Edits to a minibinder against the mRNA interferase RelE/StbE

The starting design was a 68-residue minibinder that laid three strands against its target, the mRNA interferase RelE/StbE from Pseudomonadota. All structures and outcomes here were computed, judged from predicted interfaces rather than measured.

Starting design: ETLYELAVRLAKNALALRLVPIDGGKSYILIVRDKNGKIHVINFNAETEEGRLIKEAVDAIAERRRAQ

Target: MPYELDFAESAAREWGKLDSTVKRQFAKKPTERLENPHVPSSRLHDMKDCYKIKLRASGYRLVYRVEDRTVTVFVIAVGKREKNRVYVDAQDR

In silico complex, binder last:
């Protein structure tokens, strides 16, 4: 069963600030992840059931939590990896 | 194709759709899974005339889907 995609309000705001090229690149990757969102190589060690999607060319990351009970991939942060800002922001959400 | 036309086309043909409010509904993200399973993520400003029309149209589509 494919997972549904949802966003925390703060992550939605961050998504909305991305330029269109970055948005198009990220839109493709979540589609692929919704079929199998538990990806061990992308797991964030300090955050239960959380994973990252890298946009290697731009340095952007999308952090999501997998909520199996609701079959939902819940995006909790979108931003650049620099100084781990996106991961710090994701921990507070 | 205008943002209104895109949003309505995606919503009408959606397998699933969801609106995520930002800043108390001043803007939104529309998330659509189309009939091919592809995810579309569209954001719009609901404080503009176009955005208000988008919101109204998408709400009406969602309501009709729940009624079926």
């Amino acid at each position: 069963m494919p997972y549904e995609l949802d966003f925390a309000e703060s992550a939605a705001r961050e998504w909305g600030k991305l330029d269109s090229t970055v948005k198009r690149q990220f839109a493709k990757k979540p589609t692929e992840r919704l079929e199998n969102p538990h990806v061990p190589s992308s797991r964030l060690h300090d955050m239960k059931d959380c994973y990252k999607i890298k946009l290697r060319a731009s340095g952007y990351r999308l952090v999501y939590r997998v909520e199996d009970r609701t079959v939902t991939v819940f995006v909790i942060a979108v931003g650049k990896r620099e100084k781990n800002r996106v991961y710090v922001d994701a921990q507070d959400r | 194709e205008t943002l209104y036309e895109l949003a309505v086309r995606l919503a009408k043909n959606a397998l699933a759709l969801r609106l995520v409010p930002i800043d108390g509904g001043k803007s939104y993200i529309l998330i659509v899974r189309d009939k091919n399973g592809k995810i579309h993520v569209i954001n719009f400003n609901a404080e503009t005339e176009e955005g208000r029309l988008i919101k109204e149209a998408v709400d009406a589509i969602a309501e009709r889907r729940r009624a079926q």

On the binder's first strand, Arg18 formed salt bridges with the target's Glu4 and Asp6, and Ile22 rested on Ala12 and Arg13 of a target helix. Binder Asp23, in the following loop, also paired with Arg13. From the second and third strands, Ile29, Ile31 and Val41 covered a hydrophobic patch made of target Leu5, Phe7, Ala12 and Trp15, while binder Arg33, Ile39 and Asn43 supplied hydrogen bonds.

1. The first step, R18F, made the design less likely to bind, by the model. Binder Arg18 had paired with Glu4 and Asp6 on a target strand, and the variant could not be placed with confidence. An uncharged ring probably made a poor partner for those acids.

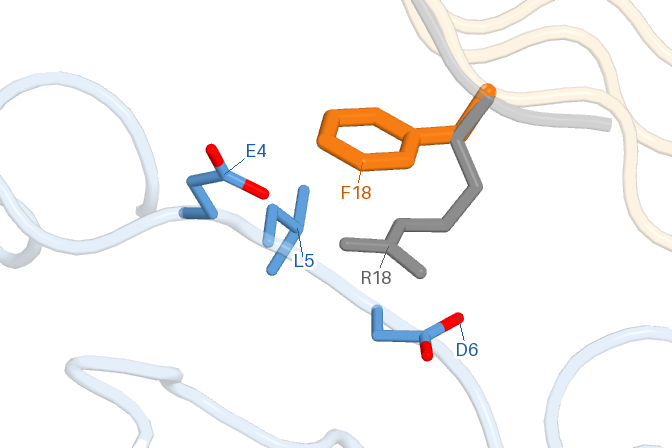
R18F laid onto the earlier design's pose, with the old side chain gray, the new one orange, and target Glu4, Leu5 and Asp6 blue. These views use one predicted model apiece and draw its polar contacts as dashes; only those that persist from model to model count as bonds in the text.

2. G24E and R33Y together lowered the predicted chance of binding. The binder's loop residue Gly24 had grazed target Glu9, and its Arg33 had hydrogen-bonded to the backbone of target Tyr3. No reliable pose emerged. A new acid near Glu9 may have been repelled, but the two edits could not be separated.

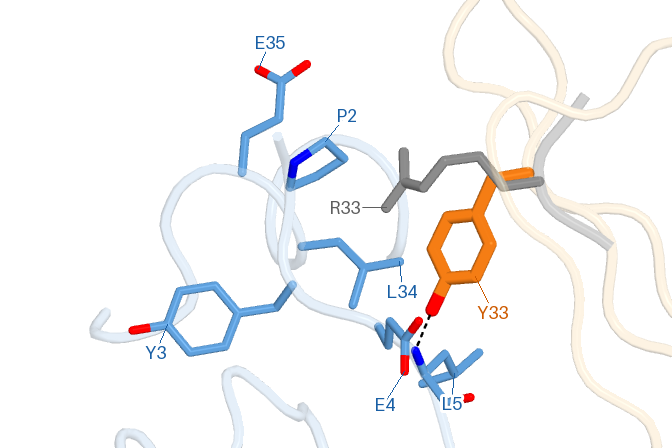
R33Y, with target Pro2, Tyr3, Glu4 and Leu34.

3. With V20F, the model rated binding less likely. Val20, on the binder's first strand, had only brushed target Asp6, Phe7 and Ala12. The ring was perhaps too large for that space, although the pose was too uncertain to show it.

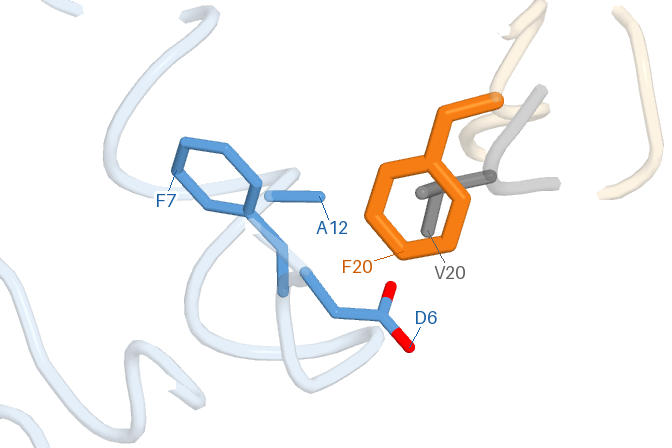
V20F, with target Asp6, Phe7 and Ala12.

4. Next came I39Q with N43Y, and the modelled likelihood of binding fell. On the binder's third strand, Ile39 had lain against target Thr31 and Leu34, with a backbone hydrogen bond to Thr31, and Asn43 had bonded to target Lys23. The variant had no dependable placement. Either polar glutamine at a hydrophobic contact or bulky tyrosine could have been responsible.

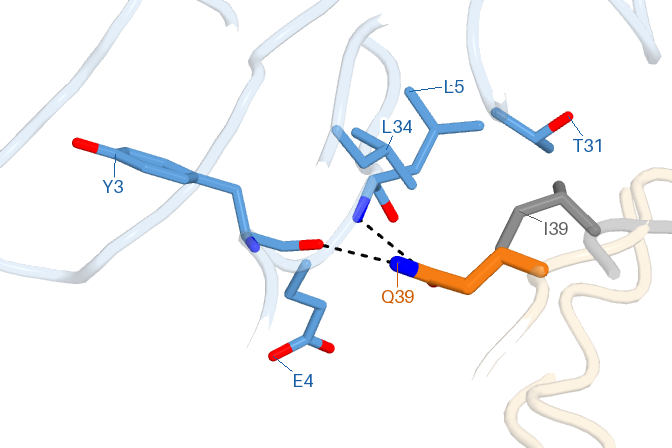
I39Q, with target Leu5, Thr31 and Leu34.

5. R18V left the design less likely to bind in the prediction. Valine suits a strand, but it cannot make arginine's salt bridges to target Glu4 and Asp6, and the pose became uncertain. As with phenylalanine, lost charge was a plausible cause. The starting design remained the running best.

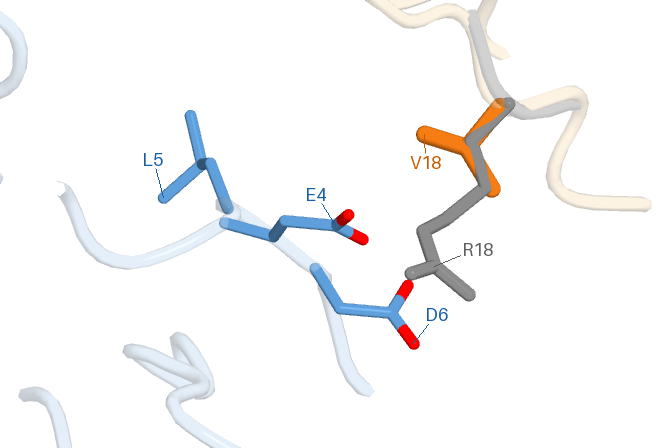
R18V laid onto the earlier design's pose, with target Glu4, Leu5 and Asp6.

6. A16R and V41L together made the design far more likely to bind, by the model. Ala16, on the binder's first strand, had made no lasting contact, whereas arginine lay along target Glu4 and formed a salt bridge with it. Leu41 kept valine's partners, target Phe7 and Trp15, perhaps fitting them more closely. Binder Asn43 lost its bond to target Lys23. The gain belonged to the pair, and both edits entered the running best.

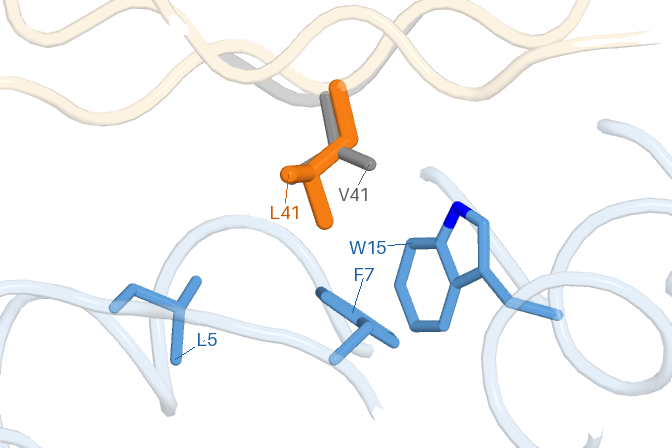
V41L, with target Leu5, Phe7 and Trp15.

7. N43W reduced the computed chance of binding. In the running best, binder Asn43 hydrogen-bonded to the backbone of target Ala12 and sat against Gly16. Tryptophan touched target Gly16 and Lys23 but gave up that bond, which the extra surface apparently did not repay.

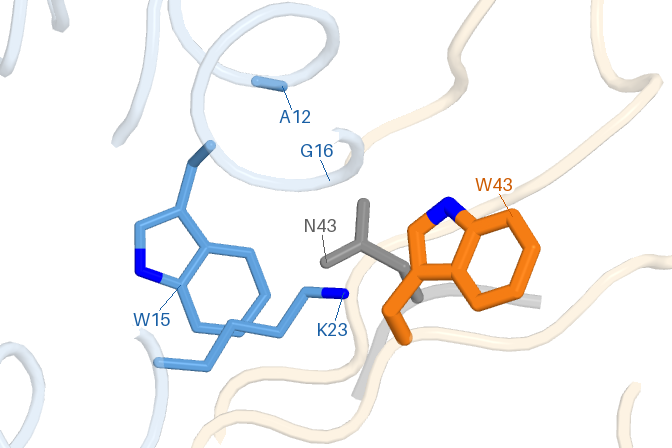
N43W, with target Ala12, Trp15, Gly16 and Lys23.

8. After R33E, the design was about as likely to bind as before, by the model. Binder Arg33 had touched target Pro2, bonded to the Tyr3 backbone and paired with Glu4; glutamate merely skimmed Pro2. Binder Arg18 picked up a salt bridge to Glu4, which may have compensated. The edit was not kept.

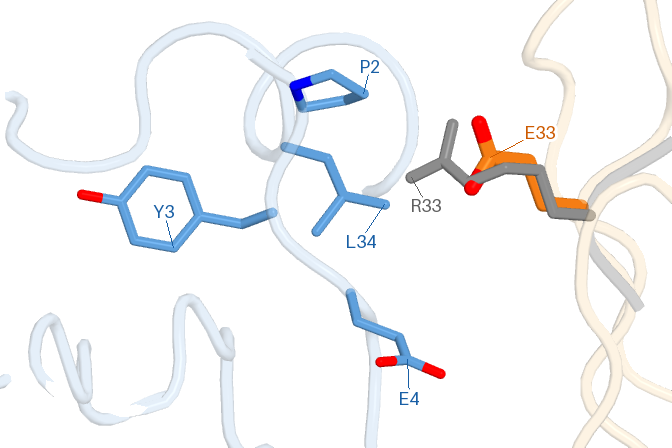
R33E, with target Pro2, Tyr3, Glu4 and Leu34.

9. R18P made binding far less likely in the model. Binder Arg18 had held a salt bridge with target Asp6, and the variant had no trustworthy pose. Besides removing the charge, proline lacks a backbone amide hydrogen and fits strands badly, which may explain why it cost more than phenylalanine or valine had.

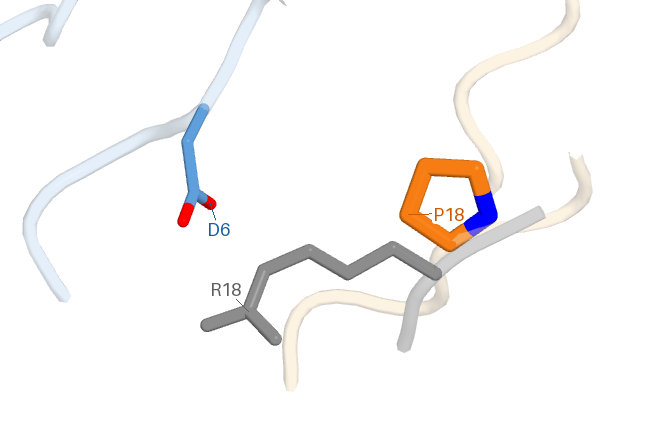
R18P, with target Asp6.

10. Combining R16A with N43V gave a design predicted to be less likely to bind. Alanine lost the salt bridge to target Glu4, and valine stayed against target Gly16 without the bond to Ala12. In the binder's loop, Gly24 gained a backbone hydrogen bond to target Glu9, and Asp23 no longer sat near that like charge. These changes apparently did not offset the losses.

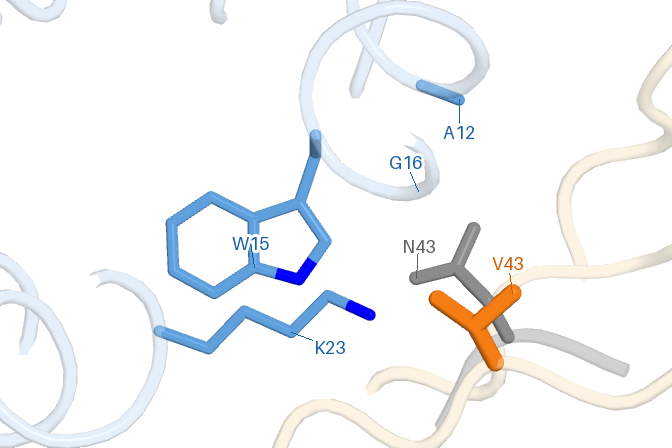
N43V, with target Ala12, Trp15, Gly16 and Lys23.

11. V20I raised the modelled likelihood of binding. Where valine had scarcely reached the target, isoleucine settled against its Phe7. One extra carbon seemed enough to close a gap, keeping the branched shape that strands favor without phenylalanine's bulk. This became the running best.

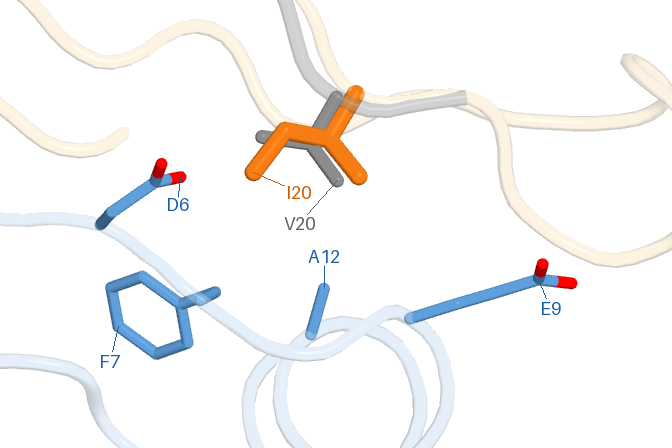
V20I, with target Asp6, Phe7, Glu9 and Ala12.

12. With R16L and N43L, the design was far less likely to bind, by the model. Binder Arg16 had lain along target Glu4 and bonded to the Leu5 backbone, while binder Asn43 had bonded to the backbone of target Ala12. Leucine side chains can make neither bond, a possible reason why no convincing pose appeared, though each edit's share was unknown.

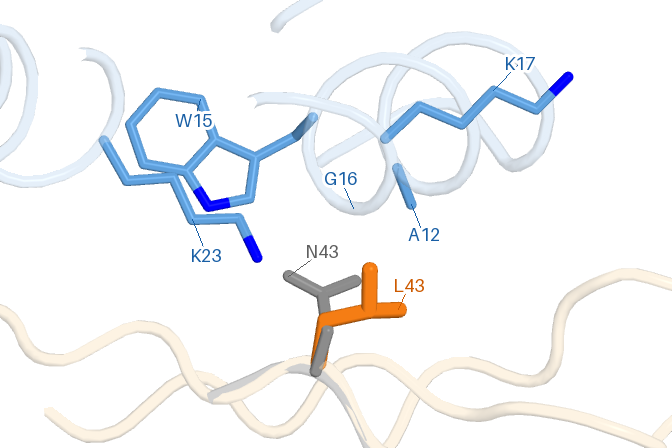
N43L laid onto the earlier design's pose, with target Ala12, Trp15 and Gly16.

13. R16A alone lowered the predicted chance of binding. Alanine lost the contacts with target Glu4 and Leu5 and made no stable ones of its own. This step isolated binder Arg16, suggesting that its reach and charged, hydrogen-bonding tip mattered in themselves.

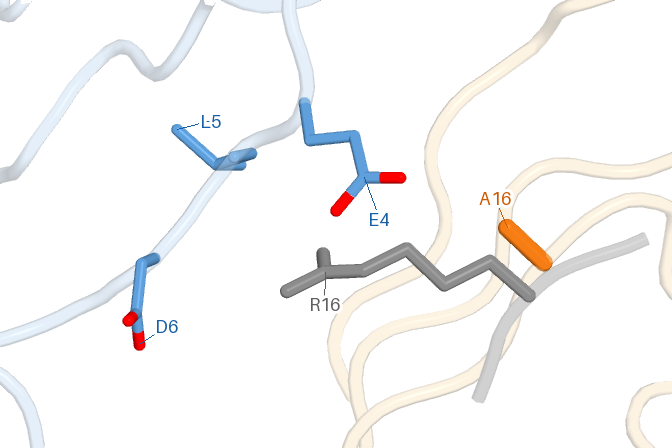
R16A, with target Glu4, Leu5 and Asp6.

14. For R16W with L41F, the model judged binding far less likely. Tryptophan touched target Glu4 and Leu5 without arginine's hydrogen bond. Phenylalanine added target Leu5 and Ala27 to its Phe7 and Trp15 contacts, and binder Arg33 gained a salt bridge to target Glu35. However, binder Ile29 left target Phe7, Ile39 lost its bond to target Thr31, and Asn43 left target Gly16. One or both rings may have wedged the surfaces out of alignment.

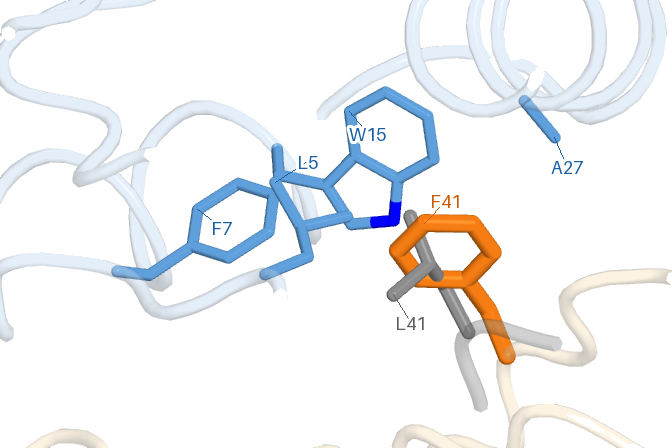
L41F, with target Leu5, Phe7, Trp15 and Ala27.

15. I20P sharply cut the computed likelihood of binding. Isoleucine's contact with target Phe7 disappeared, and proline only grazed Asp6. As at binder position 18, proline probably also disturbed the first strand.

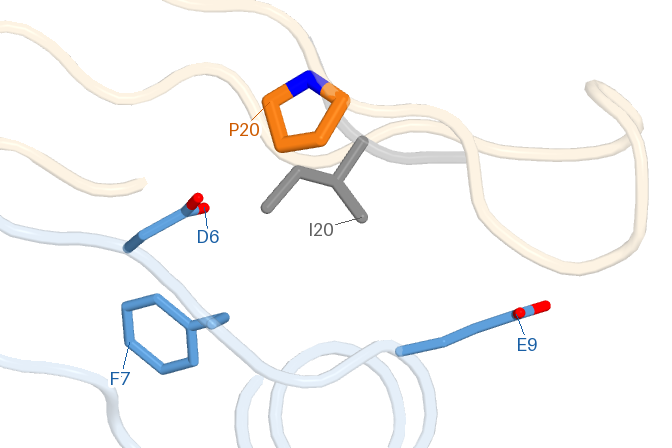
I20P, with target Asp6, Phe7 and Glu9.

16. I29L made the design more likely to bind, by the model. On the binder's second strand, isoleucine had touched target Phe7, Ala12 and Trp15, and leucine kept only Phe7 and Ala12. The contacts did not explain the gain. The edit joined the running best.

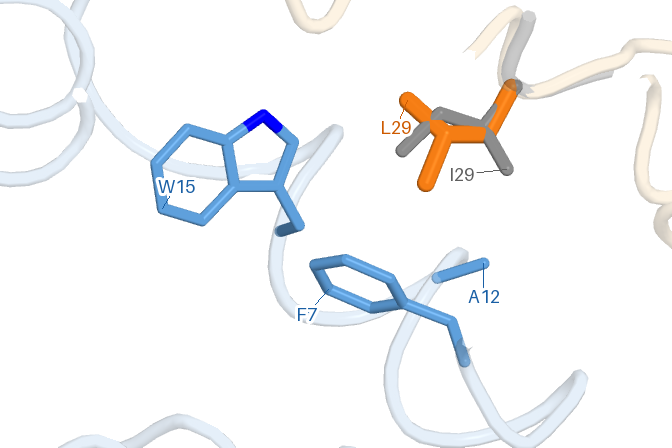
I29L, with target Phe7, Ala12 and Trp15.

17. G37A left the predicted chance of binding essentially unchanged. At this position on the binder's third strand, glycine and alanine both only brushed target Thr31, so the added methyl seemed to have little to engage. The running best kept glycine.

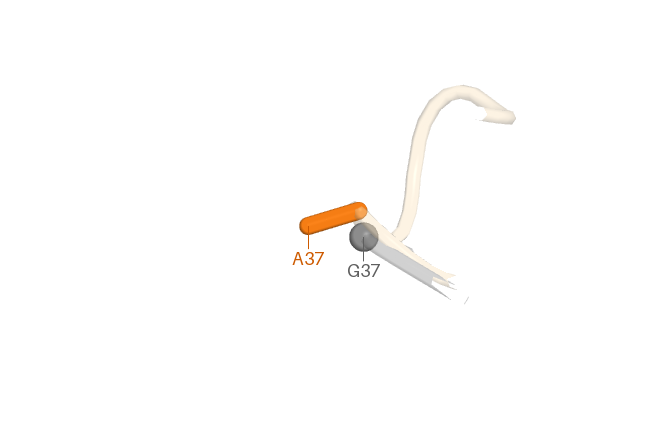
G37A, with no target residue near enough to be drawn.

18. With L41W, binding became far less likely in the model. Tryptophan kept target Trp15 and reached Leu5, Ala27 and Pro30, but lost Phe7. Binder Arg33 gained contact with target Glu4, while Ile31 left target Asp6 and Ile39 lost its backbone bond to target Thr31. That bond had also gone in the Phe41 variant, suggesting that a large ring here displaced the third strand.

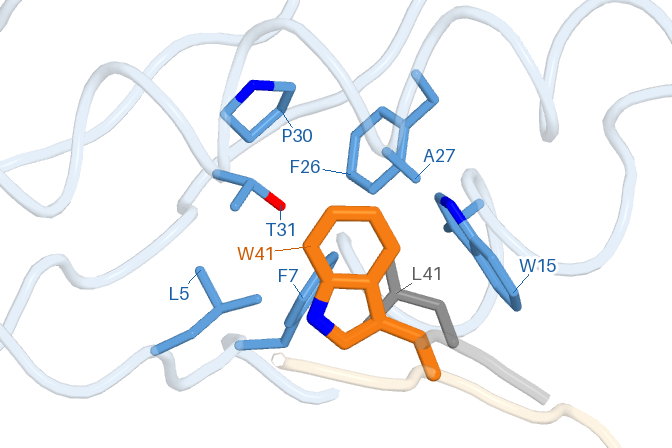
L41W, with target Leu5, Phe7, Trp15, Ala27 and Pro30.

The best design overall was that of step 16, carrying A16R, V20I, I29L and V41L. By the model, it was far more likely to bind than the start, and its interface was predicted with confidence.

Final design: ETLYELAVRLAKNALRLRLIPIDGGKSYLLIVRDKNGKIHLINFNAETEEGRLIKEAVDAIAERRRAQ

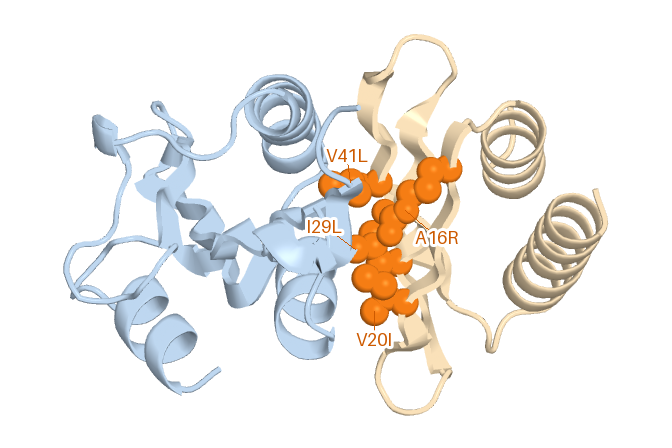
The whole final complex, with the target pale blue, the binder pale orange, and side chains that differ from the start as orange spheres.

Against this target, the predictions favored arginines at binder positions 16 and 18, facing target Glu4 and Asp6. Around target Phe7 they favored medium-sized aliphatic side chains: isoleucine at 20, leucine at 29 and leucine at 41, although the last was introduced only alongside Arg16. Binder Ile22, Asp23, Ile31 and Ile39 also carried the interface but were never tested alone. Small, polar asparagine was preferred to tryptophan at 43, while position 33 tolerated a charge reversal and 37 an alanine. The things to avoid, by the predictions, were uncharged replacements for Arg16 or Arg18, proline in the first strand, and aromatic rings at 20 or 41, even when a ring touched more of the target.